The site on this bacterial 2Fe-2S ferredoxin-type protein poses a problem of mixed chemistry. A helix sets acidic side chains among greasy leucines, then runs into a largely nonpolar loop, so a binder has to cover hydrophobic surface without stranding the charges. The binder here is a nanobody, numbered sequentially along its chain. All structures and outcomes below are computed, not measured.

Target: MAVLHVTDRDGRNHTLEGAEGWRVMEILRDHGVGVEGICGGACDCATCHVIVAPDWAGRLHPAREDELLKLDELPAIEATSRLSCQILWEEALDGLTLTLAEVN

Starting nanobody: ELQLVESGGGLVQAGGSLTVSCAASGRTISNYHMGWSRQAPGKERELVAGIGVLRSTKYADSVKGRFTISRDNAKNTLYLQMNSLKPEDTAMYYCAALDYRGSGAWRLERYQYWGQGTQVTVSG

Computed backbone of the complex, before any changes:
Amino acid sequence: MAVLHVTDRDGRNHTLEGAEGWRVMEILRDHGVGVEGICGGACDCATCHVIVAPDWAGRLHPAREDELLKLDELPAIEATSRLSCQILWEEALDGLTLTLAEVN
Amino acid sequence: ELQLVESGGGLVQAGGSLTVSCAASGRTISNYHMGWSRQAPGKERELVAGIGVLRSTKYADSVKGRFTISRDNAKNTLYLQMNSLKPEDTAMYYCAALDYRGSGAWRLERYQYWGQGTQVTVSG
């Protein structure tokens, strides 16, 4: 069983079972953790902004140019910032640890 | 606080190349989105190139493929390499910075710090 560890914007920790092939944003939304509205997985909403734990950042596929362009537009980005709509869940990511970034 | 000083402007013939530089002092640029804007006589200032804290780059359509923005955080310097220059590239070029905590790195009006500019004149 592969799980995602999330710290939400209130500082609460969640352990969420991942579904192979889902975007991390979809896992979060399915569990009611932090993602609201109609973000359809395009790189155009701030609610997908997550901060990946440093131990995990290098294990993810590198962000594509479109993702980096959107990230650099958002406030308070960090070196390991990603958009959760751009991370595809796979069982190799068991234990992936991230924190939801502030929306504004 | 962060201060920006441009250099490297000058007169160049159409089709030529030029590199302008922006030396930063007071703070490191590593936590700043950086950009180059330009203003020609009688025209509004426009953002021609930006490079984010995460090093993503964006260019105005008028300069894509000809200009390359880069940053050297260790030297605290921003660069703009301009190739295949045209007379319409003639303008005062300004270095600009936006703190990483601000949003709108690709919006000219969001930039907080500005240099004095360096003149680029393209003849022919």
């Amino acid at each position: 069983m592969a799980v995602l560890h999330v710290t939400d914007r209130d500082g609460r920790n969640h352990t969420l079972e991942g579904a192979e092939g889902w975007r991390v944003m979809e896992i979060l939304r399915d569990h009611g953790v932090g993602v609201e509205g109609i973000c359809g997985g395009a790189c155009d909403c701030a609610t997908c902004h997550v901060i990946v734990a440093p131990d995990w950042a290098g294990r993810l596929h590198p962000a594509r140019e479109d993702e980096l362009l959107k990230l650099d537009e958002l406030p308070a980005i960090e070196a390991t910032s990603r958009l959760s709509c751009q991370i595809l869940w796979e069982e190799a990511l068991d234990g992936l640890t991230l924190t939801l970034a502030e929306v504004n | 606080e962060l201060q920006l000083v441009e250099s490297g402007g000058g007169l160049v013939q159409a089709g030529g190349s030029l590199t302008v530089s922006c030396a930063a002092s007071g703070r490191t640029i590593s936590n700043y989105h950086m950009g180059w804007s330009r203003q020609a006589p009688g025209k509004e200032r426009e953002l021609v190139a930006g490079i984010g804290v995460l090093r993503s780059t964006k260019y105005a359509d008028s300069v894509k493929g000809r200009f390359t923005i880069s940053r050297d955080n260790a030297k605290n310097t921003l660069y703009l390499q301009m190739n295949s220059l045209k007379p319409e590239d003639t303008a005062m070029y300004y270095c600009a910075a936006l703190d990483y905590r601000g949003s709108g790195a690709w919006r000219l009006e969001r930039y907080q710090y500005w240099g004095q500019g360096t003149q680029v004149t393209v003849s022919g």

The starting design, our first lead, lays CDR2 along the target's helix (Glu65 to Glu73), with CDR1 alongside and CDR3 spanning helix and loop (Leu74 to Ala79). Each trial modifies the current lead and is compared with it.

## Trial 1: positions 56 and 105

Glycine in place of Ser56, with isoleucine in place of Ala105, is expected to weaken the complex greatly. In CDR2, Ser56 hydrogen-bonds to the target's Asp72 and Leu68 backbone, while Ala105 in CDR3 only grazes Asp72. The variant cannot be placed reliably. Losing the hydroxyl is a plausible cause, but this trial cannot separate the swaps.

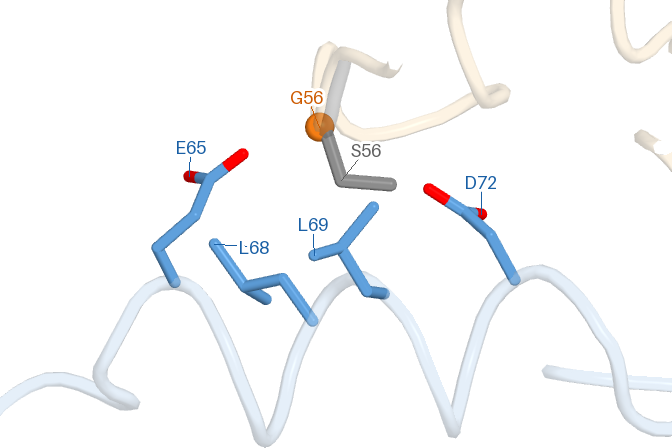
Glycine in place of Ser56, overlaid on the lead's pose near target Leu68 and Asp72, with the old side chain gray, the new orange and target residues blue. In every panel, a dashed line is a polar contact in that particular model; some don't hold up in repeat predictions, and the text doesn't count them.

## Trial 2: position 101

Valine in place of Arg101 likely disfavors complex formation strongly. This CDR3 arginine only brushes the target's Pro75 and Ala76, so its contacts don't explain why the variant has no dependable binding arrangement.

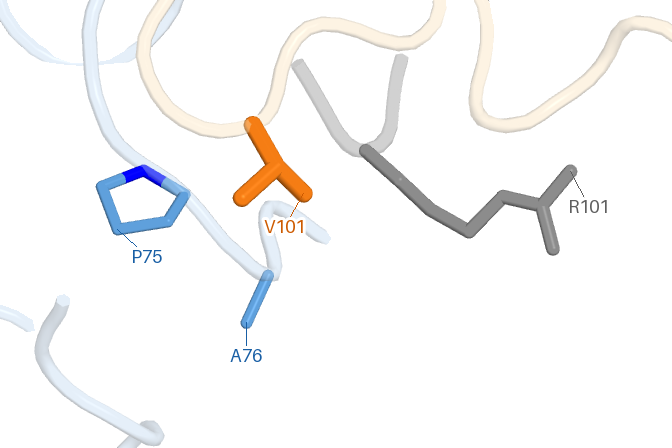
Valine in place of Arg101, beside target Pro75 and Ala76.

## Trial 3: positions 52 and 102

With serine in place of Gly52 and tyrosine in place of Gly102, engagement with the target likely fades. Gly52 in CDR2 skims the target's Asp72, and Gly102 in CDR3 skims Leu74 and Pro75. Either new side chain might crowd the interface, though the variant's placement is uncertain.

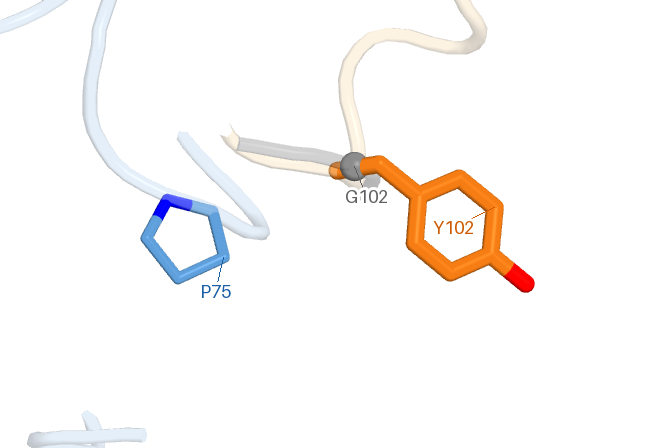
Tyrosine in place of Gly102, overlaid on the lead's pose near target Pro75.

## Trial 4: position 56

Methionine in place of Ser56 is expected to weaken the complex severely. Serine makes its hydrogen bonds while tucked against the target's Leu68 and Leu69. Methionine is longer and has no hydroxyl, which may be why no convincing pose emerges.

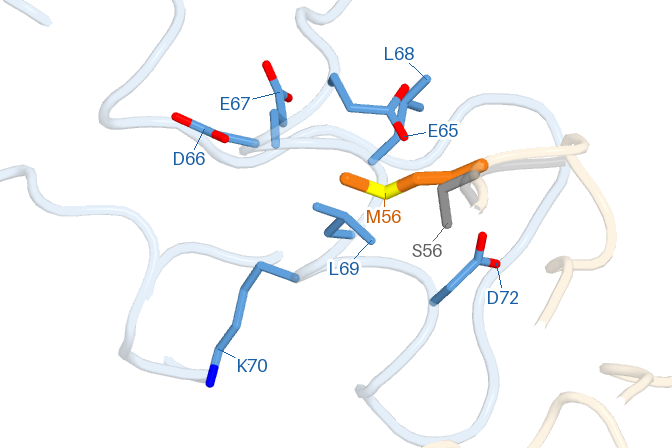
Methionine in place of Ser56, overlaid on the lead's pose near target Leu68, Leu69 and Asp72.

## Trial 5: position 54

Histidine in place of Leu54 likely disfavors complex formation heavily. This CDR2 leucine nestles among the target's Leu68, Leu71, Asp72 and Ile77. A flat, polar ring probably suits that mostly greasy patch poorly, and the variant's contacts are unresolved.

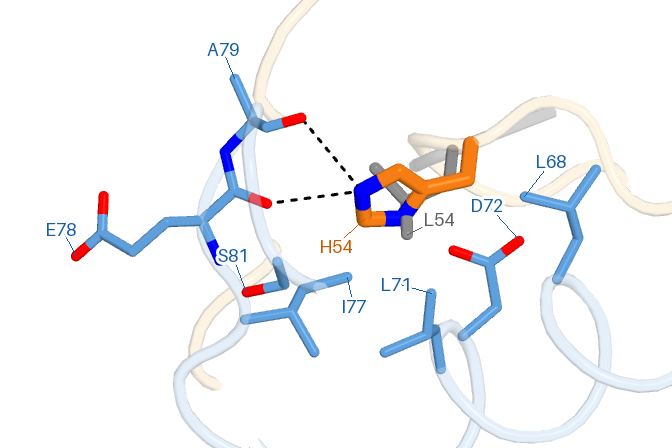
Histidine in place of Leu54, among target Leu68, Leu71, Asp72 and Ile77.

## Trial 6: position 52

With glutamate in place of Gly52, engagement likely fades sharply. The swap puts bulk and negative charge where glycine just reaches the target's Asp72. Crowding or repulsion could be responsible, but there is no trustworthy pose to check.

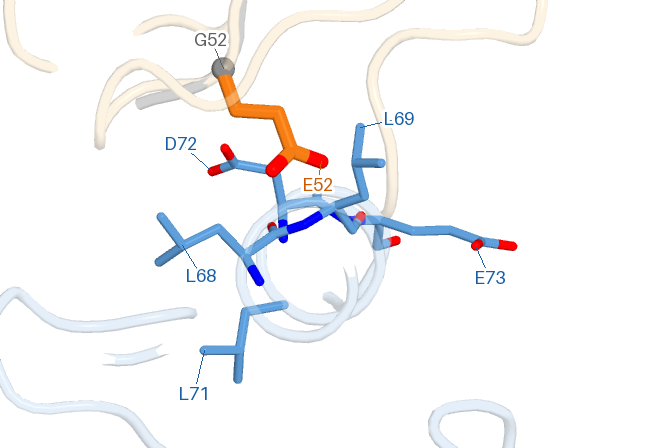
Glutamate in place of Gly52, overlaid on the lead's pose near target Asp72 and Glu73.

## Trial 7: position 56

Glycine in place of Ser56, now alone, is expected to weaken the complex greatly. Again the nanobody finds no clear placement, so trial 1's isoleucine isn't needed for the damage. Glycine adds no bulk, which points to serine's lost bonding and packing on the target's helix.

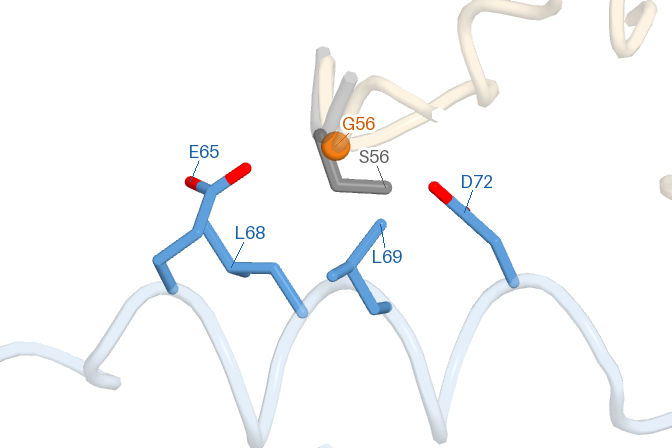
Glycine in place of Ser56, beside target Leu68, Leu69 and Asp72.

## Trial 8: position 33

Glycine in place of His33 likely disfavors complex formation strongly. This CDR1 histidine rests against the target's Asp72 and hydrogen-bonds to its backbone. Removing the ring presumably takes away that support, and the modelled complex becomes ill-defined.

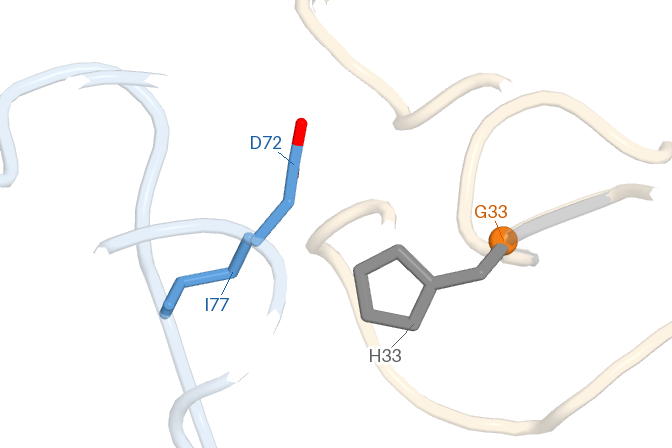
Glycine in place of His33, overlaid on the lead's pose near target Asp72 and Ile77.

## Trial 9: positions 56 and 103

With leucine in place of Ser56 and glycine in place of Ser103, engagement likely falls steeply. Leucine cannot reproduce the hydroxyl's bonds to the target's helix, and glycine removes a CDR3 side chain lying against the target's Pro75. No reliable pose results. Earlier trials make position 56 the suspect, though neither swap is isolated.

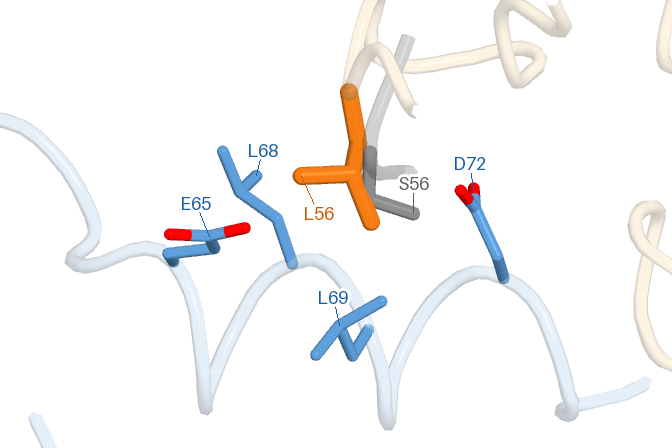
Leucine in place of Ser56, beside target Leu68, Leu69 and Asp72.

## Trial 10: position 103

Alanine in place of Ser103 is expected to strengthen the complex. Both residues sit against the target's Pro75. Serine makes no hydrogen bond to the target here, so a methyl probably meets the proline ring without the cost of pulling a hydroxyl out of water. This variant becomes the current lead.

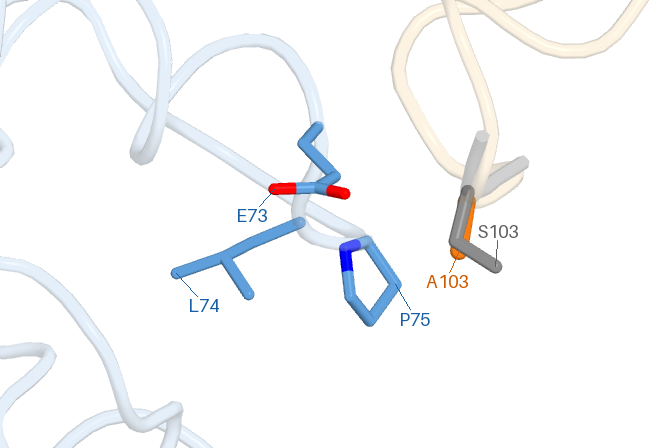
Alanine in place of Ser103, beside target Glu73, Leu74 and Pro75.

## Trial 11: position 53

Asparagine in place of Val53 likely disfavors complex formation heavily. This CDR2 valine leans on the target's Ile77 while its backbone bonds to Asp72. A polar amide is presumably a poor partner for isoleucine, and the variant has no well-defined placement.

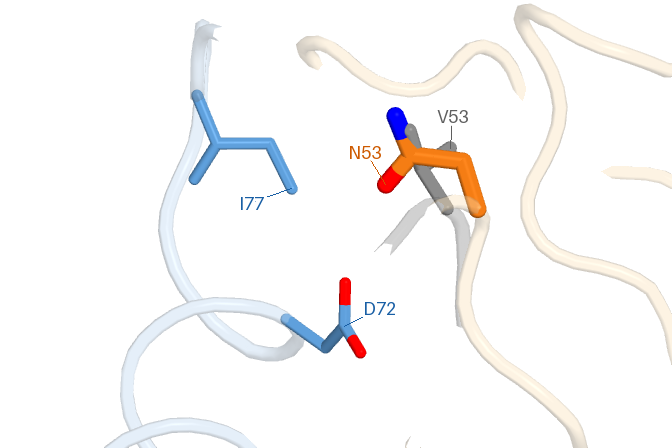
Asparagine in place of Val53, overlaid on the lead's pose near target Asp72 and Ile77.

## Trial 12: position 54

With serine in place of Leu54, engagement likely fades drastically. Serine offers little to cover the target's Leu68, Leu71 and Ile77, and no credible pose appears. Together with the histidine result, this suggests the position needs nonpolar bulk.

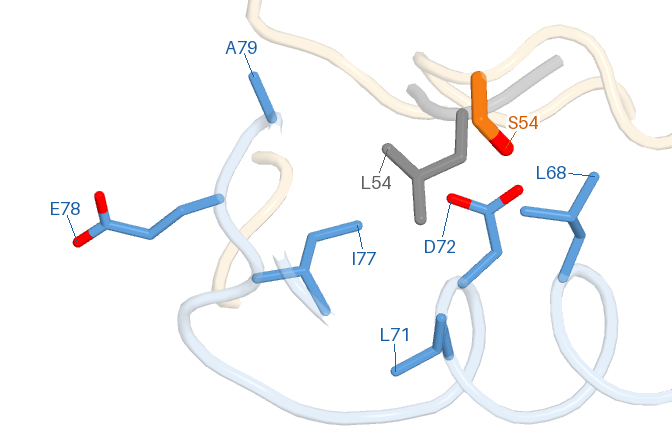
Serine in place of Leu54, overlaid on the lead's pose near target Leu68, Leu71 and Ile77.

## Trial 13: position 53

Phenylalanine in place of Val53 is expected to strengthen the complex greatly. The backbone bond to the target's Asp72 survives, and packing extends from Ile77 to Glu78 and Ala79. Broader nonpolar coverage of the loop is the probable benefit, consistent with asparagine's poor showing.

CDR3 adjusts too. Tyr100 gives up its backbone bond and packing with the target's Ala76 to lie against Ile77, and the nanobody's Ala105 settles onto the target's Asp72. The current lead now carries Phe53 and Ala103.

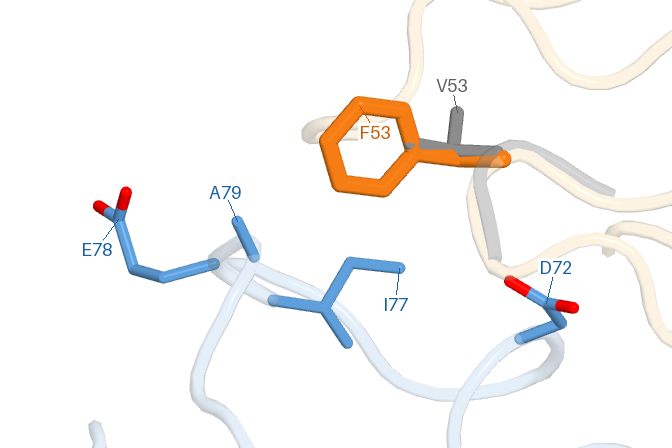
Phenylalanine in place of Val53, beside target Asp72, Ile77, Glu78 and Ala79.

## Trial 14: positions 55 and 101

Serine in place of Arg55, with lysine in place of Arg101, likely favors complex formation. Position 55 in CDR2 hardly meets the target's Asp72 either way. Lysine keeps the backbone bond that Arg101 by now makes to the target's Ala76 and adds a salt bridge to Glu78. That charge pair is an appealing explanation, but neither swap is tested alone. Both join the current lead.

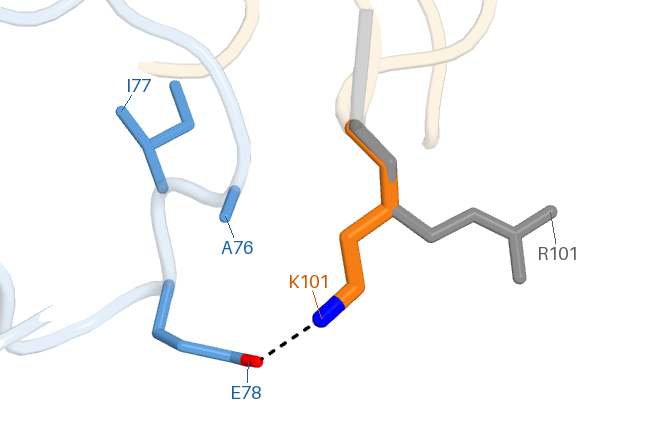
Lysine in place of Arg101, beside target Ala76, Ile77 and Glu78.

## Trial 15: positions 103 and 105

With glycine in place of Ala103 and proline in place of Ala105, engagement likely fades. Glycine leaves the target's Pro75 and merely brushes Asp72 and Glu73, while proline retains the packing against Asp72. Elsewhere, Leu54 loses the target's Ile77, and Lys101 and Trp106 lose their hydrogen bonds to the target's Ala76 and Leu69 backbones, respectively. Both swaps alter backbone flexibility, so either could be reshaping CDR3.

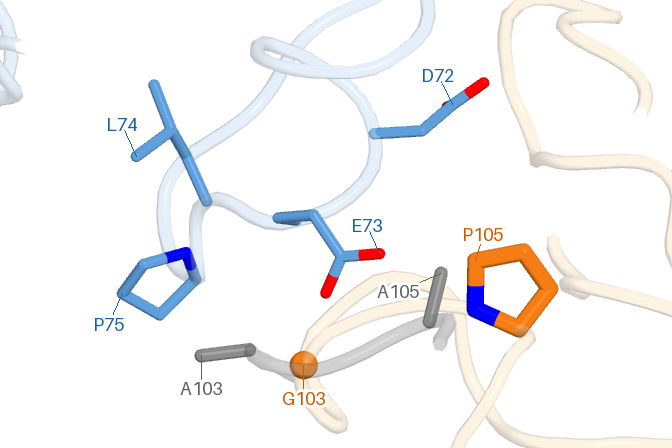
Glycine in place of Ala103 and proline in place of Ala105, beside target Asp72 through Pro75.

## Trial 16: position 52

Serine in place of Gly52 is expected to weaken the complex severely. Unaccompanied this time, the swap leaves the nanobody without a secure pose. Since even a small, neutral side chain fares badly beside the target's Asp72, the position probably needs glycine's size or backbone freedom.

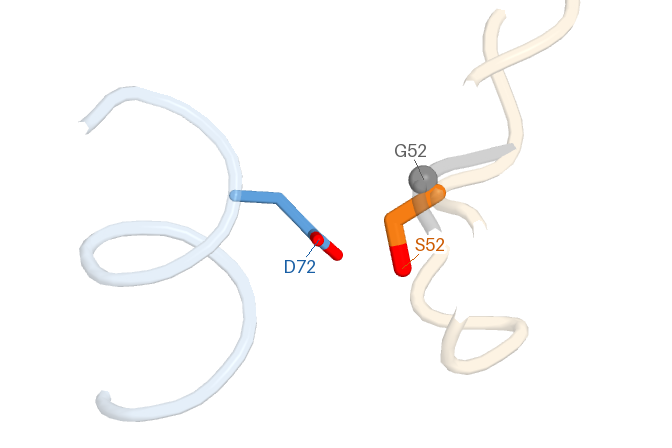
Serine in place of Gly52, overlaid on the lead's pose near target Asp72.

## Trial 17: positions 53 and 101

Valine in place of Phe53, with arginine in place of Lys101, likely disfavors complex formation strongly. Both restored residues keep their backbone bonds, but the ring's packing along the target's loop and the salt bridge to Glu78 vanish. Tyr100 regains its bond to the target's Ala76 but leaves Ile77, while Leu54 and Ala105 lose their packing against the target's Ala79 and Asp72, respectively. Trial 13 suggests the missing ring accounts for much of the loss.

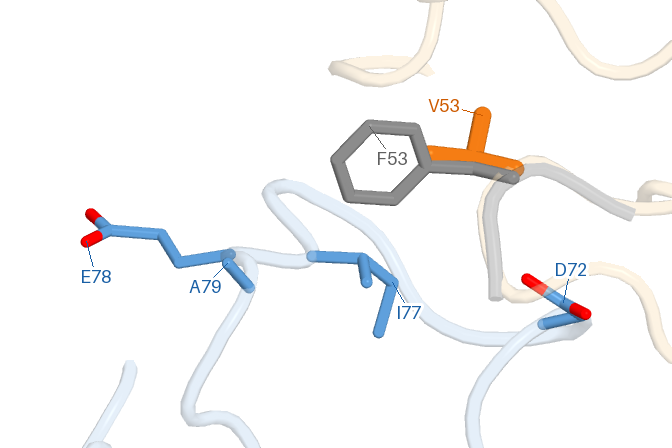
Valine in place of Phe53, beside target Asp72, Ile77, Glu78 and Ala79.

## What this target wants

The best design is the lead from trial 14, carrying Phe53, Ser55, Lys101 and Ala103. It is predicted to bind far better than the start, and its interface is modelled with confidence.

Final nanobody: ELQLVESGGGLVQAGGSLTVSCAASGRTISNYHMGWSRQAPGKERELVAGIGFLSSTKYADSVKGRFTISRDNAKNTLYLQMNSLKPEDTAMYYCAALDYKGAGAWRLERYQYWGQGTQVTVSG

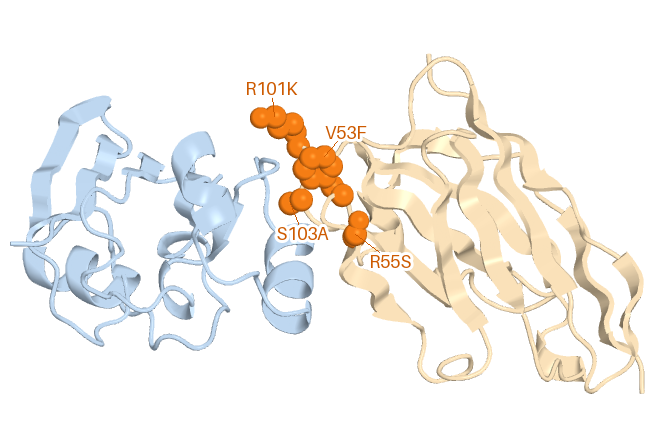
The final complex, with the target pale blue, the nanobody pale orange and side chains that differ from the start as orange spheres.

The predictions favor a binder that surrounds the target's Asp72 with hydrogen bonds and covers the nonpolar surface beside it. CDR2 does much of both. The backbones of positions 53 and 54 and the small hydroxyl side chain of Ser56 meet the aspartate, an aromatic ring at 53 spreads over the target's Ile77 to Ala79, and leucine at 54 covers Leu68, Leu71 and Ile77. Glycine at 52 and histidine at 33 appear worth keeping.

In CDR3, the predictions favor alanine at 103 against the target's Pro75 and, less certainly, lysine at 101 near Glu78. Gly104 and Trp106 also hold the target's helix, though neither is varied. They argue against side chains at 52, polar residues at 53 or 54, losing the hydroxyl at 56 or the ring at 33, valine at 101, and pairing glycine at 103 with proline at 105.